The binder covers a surface made mostly of loops on a tyrosine specific protein phosphatases domain-containing protein from the Bacillus cereus group. Hydrophobic side chains lie there among histidines and charged groups. All structures and binding outcomes described here are computed predictions, and none comes from an experiment.

Target sequence: MELIILSQEQAIHFRPVKGNKTVLIRIHDPNEIVKTPVFEELFDDIVHLTFHDVVPKEYLPSNIKYFELSHADRVISFVNDYIDAHTIVIHCHAGISRSPALAIGIAWIIKNDYLQNKILESGKYIPNPHVLNVMAEALGVRETKKNIISKYREVEVDLDKQDIEIEF

Starting nanobody (VHH) sequence: EVQLVESGGGLVQAGGSLRLSCVASGINIELFLMAWYRQPPGNERDWVATIHDRRTLYADSVKGRFTVSRDNAKNTLYLQMNSLEPEDTATYYCWDDYNKIWGQGTLVTVSS

Numbering runs sequentially along each chain, without an antibody scheme. The nanobody meets the target through its loops CDR1, CDR2 and CDR3. Each variant is built on the current lead, the best design so far, which is initially the starting sequence.

## Variant 1: position 31

Mutating L to N at position 31 weakens predicted binding. In CDR1, the binder's L31 rests against target L60, and the variant cannot be placed on the target with confidence. A polar amide is plausibly a poorer partner for that leucine in this background. The starting design remains the current lead.

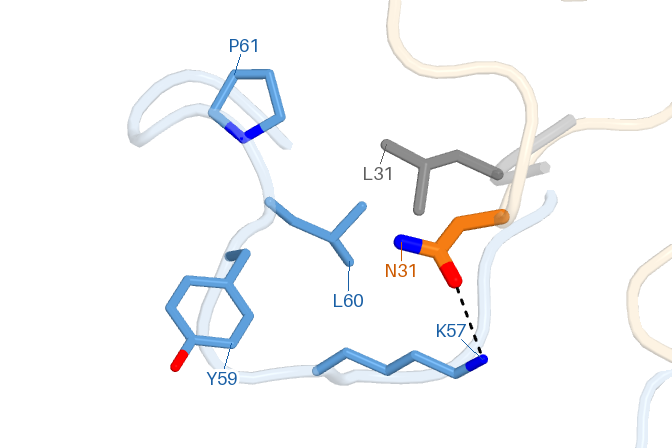
L to N at position 31, with the old side chain gray, the new one orange and target K57, Y59, L60 and P61 blue. Here and below, any dashes link polar atoms that lie close in one sampled model; only those that persist from model to model count as bonds in the text.

## Variant 2: positions 52 and 55

With H to F at position 52 and R to G at position 55, predicted binding goes down sharply. In CDR2, binder H52 hydrogen-bonds to target S97 and the backbone of target D53, while binder R55 lies against target I126 and Y152. Phenylalanine cannot make those bonds, and glycine has no side chain to pack. No reliable pose emerges to show which loss matters, and the pair is discarded.

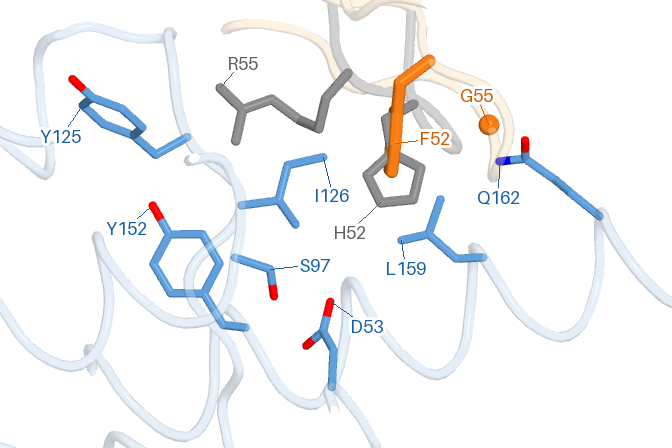
H to F at position 52 and R to G at position 55, near target D53, S97, I126 and Y152.

## Variant 3: positions 31 and 53

The variant with L to N at position 31 and D to E at position 53 is predicted to underperform the current lead. Binder D53, in CDR2, forms a salt bridge with target K57. Glutamate keeps the charge, but the variant's contacts are uncertain. Since N31 alone is already unfavorable in this background, E53 need not be at fault. Neither is kept.

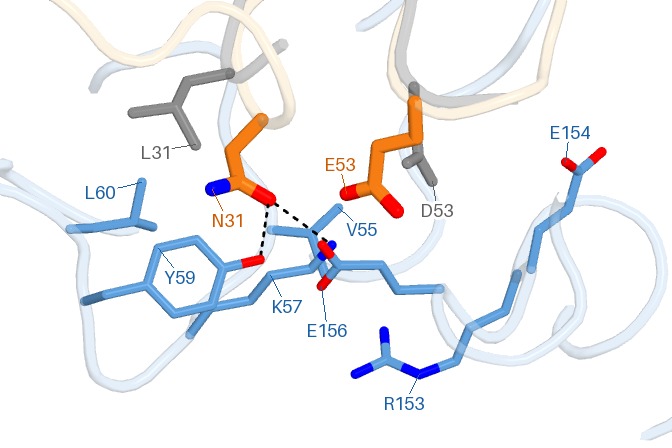
L to N at position 31 and D to E at position 53, near target V55, K57, L60 and E154.

## Variant 4: positions 31 and 57

After L to H at position 31 and L to G at position 57, modelled binding deteriorates greatly. Binder L31 touches target L60, and binder L57, in CDR2, lies against target K124 and Y125. Removing both leucines may strip hydrophobic support from separate parts of the site, although there is no dependable structure to confirm this. The current lead stands.

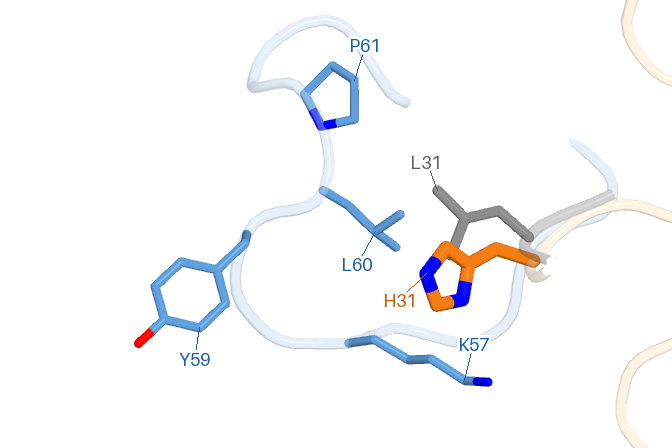
L to H at position 31, beside target K57, Y59, L60 and P61.

## Variant 5: positions 31, 54 and 97

Combining L to N at position 31, R to G at position 54 and D to E at position 97 improves predicted binding. In CDR3, binder D97 hydrogen-bonds to target H93 but sits near the like charge of target D53. E97 keeps the bond, adds packing against that histidine and no longer crowds the aspartate. In CDR2, binder R54 only grazes target R153, as G54 does target V155.

The pose shifts, and target L60 now meets binder F32 as well as N31. Reduced repulsion and added packing could explain the gain, but no single mutation can be credited. All three enter the current lead.

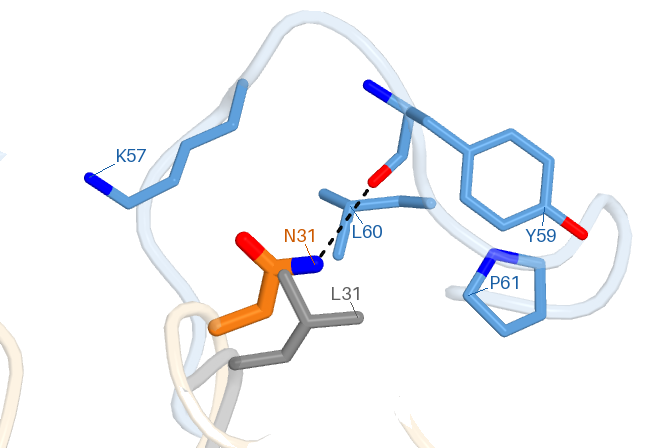
L to N at position 31, shown with target K57, Y59, L60 and P61.

## Variant 6: positions 50, 53 and 98

With T to V at position 50, D to I at position 53 and Y to S at position 98, computed binding goes down. Binder V50 preserves the CDR2 contact with target I96. Binder I53 trades the salt bridge for packing against target I126, P129 and E154 and a backbone hydrogen bond with target V155. In CDR3, Y98 rests against target H52 and I64, whereas S98 scarcely reaches the histidine.

As the binder shifts, it gains contacts with target H93 and A94, but its F32 leaves target L60 and its L33 leaves target I96. The losses apparently outweigh the gains, and the variant is dropped.

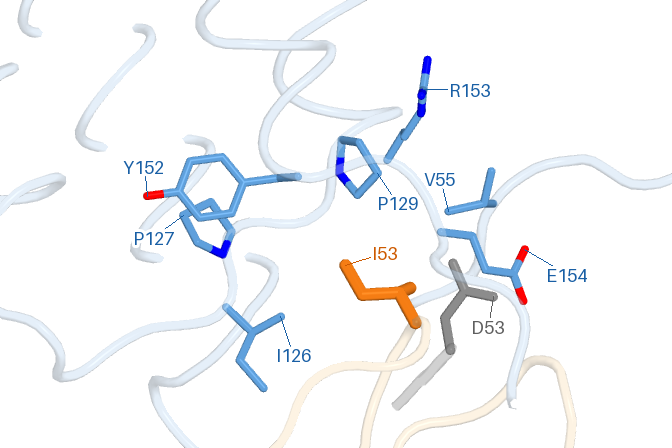
D to I at position 53, among target V55, I126, P129 and E154.

## Variant 7: positions 50, 54 and 98

The variant with T to V at position 50, G to L at position 54 and Y to I at position 98 falls far below the current lead in predicted binding. No trustworthy pose is found. Binder T50 touches target I96, a contact valine preserves in variant 6. Suspicion therefore falls more on new bulk near target V155 or on losing the aromatic ring against target H52 and I64. None is retained.

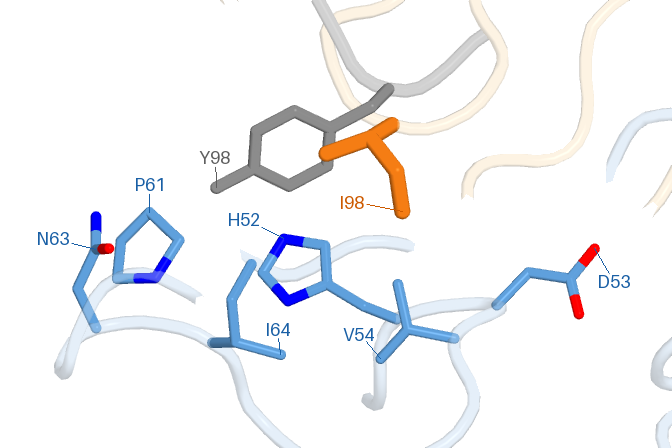
Y to I at position 98, near target H52, P61, N63 and I64.

## Variant 8: positions 31, 52 and 97

After N to L at position 31, H to F at position 52 and E to R at position 97, expected binding deteriorates severely. In the current lead, N31 touches target L60, H52 hydrogen-bonds to target D53, and E97 engages target H93. The charge reversal may disrupt that last interaction, but the new contacts cannot be assigned. The current lead is unchanged.

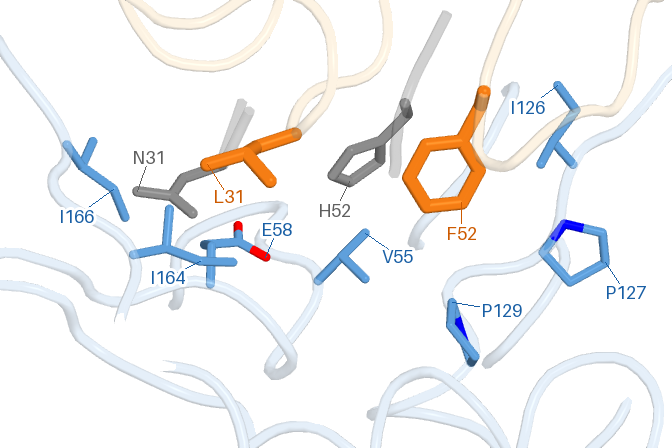
H to F at position 52 and N to L at position 31, with target V55, E58, I126 and P129.

## Variant 9: positions 33 and 98

Mutating L to H at position 33 and Y to L at position 98 greatly weakens predicted binding. Binder L33, in CDR1, lies against target I96, which probably suits a more polar histidine less well. Leucine, in turn, may not reproduce the flat face that binder Y98 offers target H52 and I64. The variant has no convincing pose and is set aside.

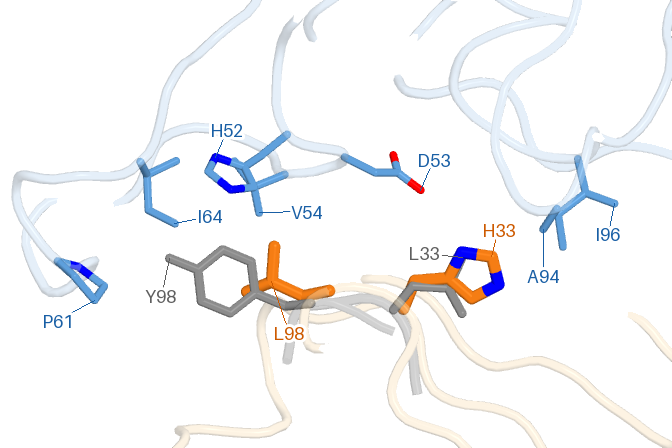
Y to L at position 98 and L to H at position 33, near target H52, I64, A94 and I96.

## Variant 10: positions 31 and 52

With N to V at position 31 and H to G at position 52, modelled binding drops steeply. Valine could in principle still touch target L60, but glycine removes the side chain bonded to target D53 and may loosen CDR2. With the placement unresolved, this remains an inference. Both mutations are rejected.

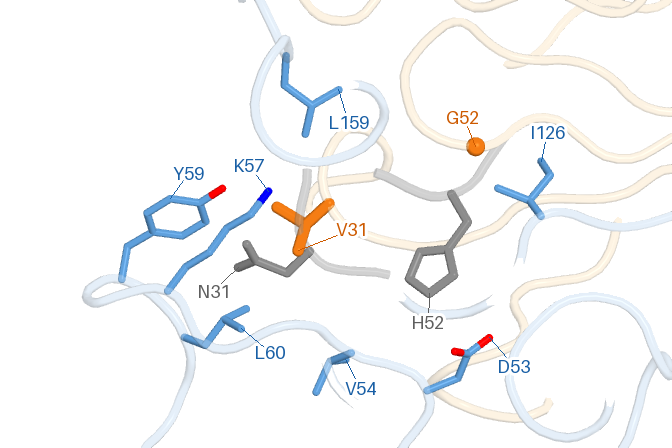
N to V at position 31 and H to G at position 52, near target D53, V54 and L60.

## Variant 11: positions 52 and 55

The variant with H to F at position 52 and R to S at position 55 is predicted to outperform the current lead. Binder F52 exchanges the hydrogen bond to target D53 for packing across target D53, V54, S97 and N128. Binder S55 still touches target I126, though not Y152. Binder D53 also gains packing and a hydrogen bond to the backbone of target E154, despite their like charges.

Broad aromatic contact may repay the lost bond. Variant 2 also carries F52, so serine in place of glycine, the changed background, or both must matter. The pair joins the current lead.

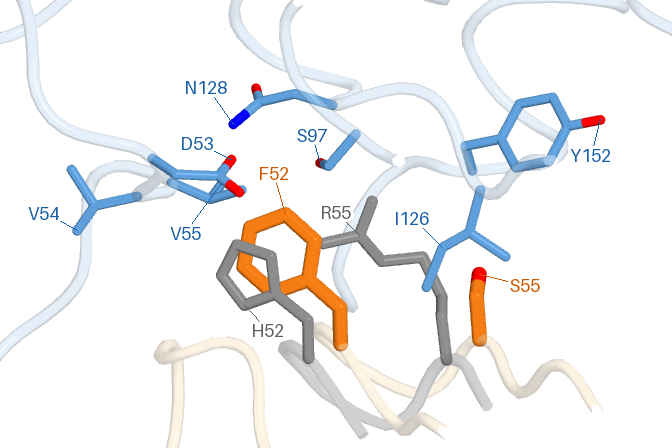
R to S at position 55 and H to F at position 52, with target D53, V54, S97, I126 and N128.

## Variant 12: position 53

After D to E at position 53, predicted binding improves. Binder D53 lies against target V55 and E154 and bonds to the latter's backbone. E53 gives up the packing and bond with target E154, though it stays near that charge, keeps target V55 and forms a salt bridge with target K57. The extra methylene probably lets the carboxylate reach the lysine. The mutation is carried forward.

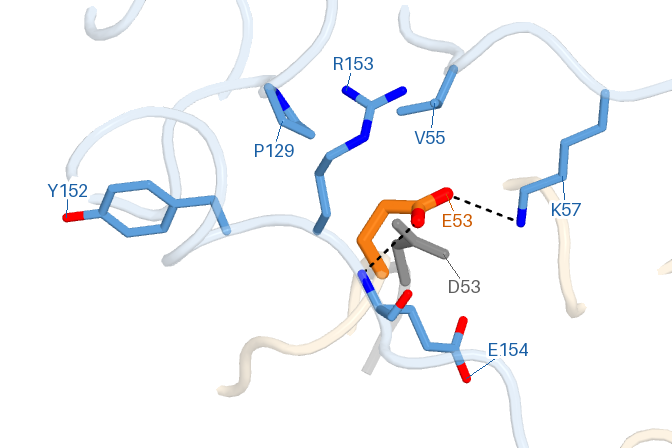
D to E at position 53, beside target V55, K57 and E154.

## Variant 13: positions 31, 53 and 97

Combining N to L at position 31, E to D at position 53 and E to R at position 97 strongly weakens computed binding. The mutations alter the partners of target L60, K57 and H93, respectively, and leave no credible pose. Variant 8 shares L31 and R97. Because leucine serves in the starting design, arginine is the likelier problem, though it is never tested alone. The current lead holds.

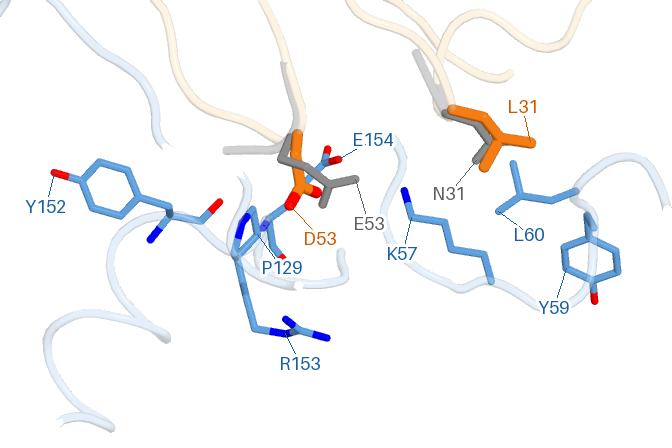
E to D at position 53 and N to L at position 31, overlaid on the earlier design's pose near target K57, L60 and E154.

## Variant 14: position 57

With L to S at position 57, predicted binding goes down by a wide margin. Binder L57 rests against target K124, whereas S57 hydrogen-bonds to that residue's backbone, and the pose moves. The new bond seems a poor substitute for nonpolar packing, perhaps because both partners must give up water to form it. Leucine stays.

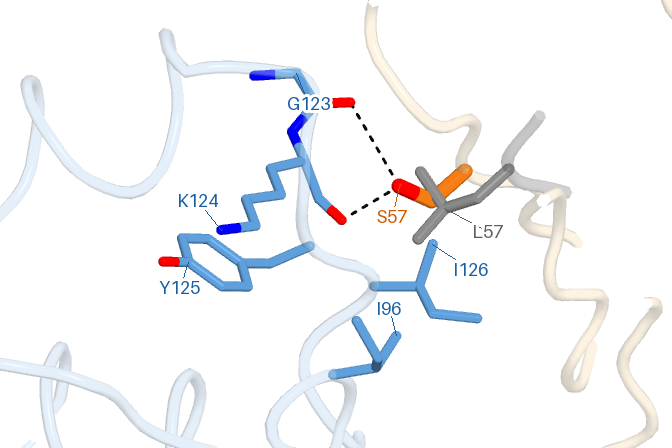
L to S at position 57, beside target G123, K124, Y125 and I126.

## Variant 15: positions 30, 57 and 97

The variant with E to Q at position 30, L to F at position 57 and E to A at position 97 is expected to bind far less well than the current lead. Binder E30, in CDR1, only brushes target K57 and E154. Alanine cannot preserve the side-chain bond to target H93, and phenylalanine may fit poorly against target K124. The pose is too uncertain to separate these effects, and nothing is kept.

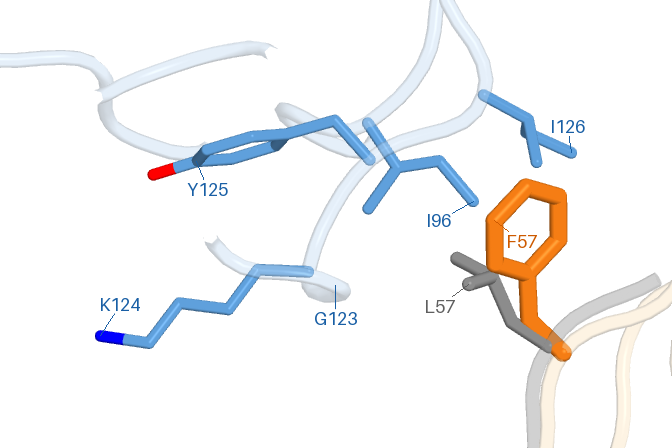
L to F at position 57, overlaid on the earlier design's pose near target I96, K124 and Y125.

## The resulting design

Variant 12 is the best overall, with far better predicted binding than the start and a confidently modelled interface. It carries the new residues N31, F52, E53, G54, S55 and E97.

Final sequence: EVQLVESGGGLVQAGGSLRLSCVASGINIENFLMAWYRQPPGNERDWVATIFEGSTLYADSVKGRFTVSRDNAKNTLYLQMNSLEPEDTATYYCWDEYNKIWGQGTLVTVSS

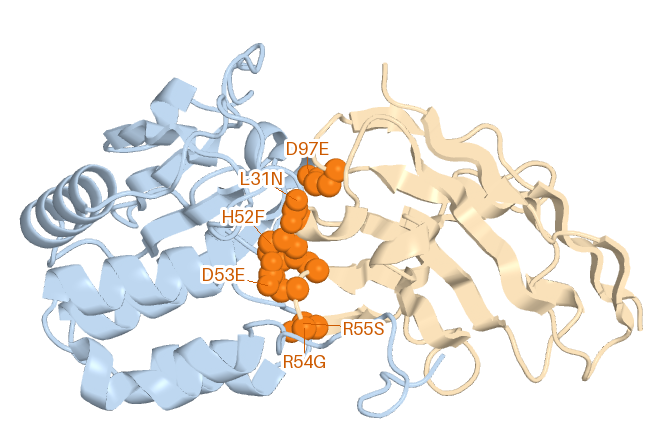
The final complex, with the target pale blue, the binder pale orange and side chains that differ from the start as orange spheres.

The predictions favor aromatic packing: binder F32 against target V54 and L60, binder F52 against target D53, V54 and N128, and binder Y98 against target H52 and I64. Binder L33 and T50 cover target I96, and binder L57 supports target K124. In this setting, small polar residues suffice at binder positions 31 and 55, against target L60 and I126.

They also favor long acidic side chains, with binder E53 reaching target K57 and binder E97 engaging target H93. Binder K100 and framework R70 form salt bridges with target D29 and E154, respectively, although neither is tested by mutation.

The clearest evidence, from single mutations, favors glutamate over aspartate at position 53 and leucine over serine at position 57. Combined mutations argue more tentatively against removing the ring at 52 or 98, placing histidine at 33, or putting arginine or alanine at 97. Context matters as well, since N31 and F52 each appear in both weaker and stronger predicted binders.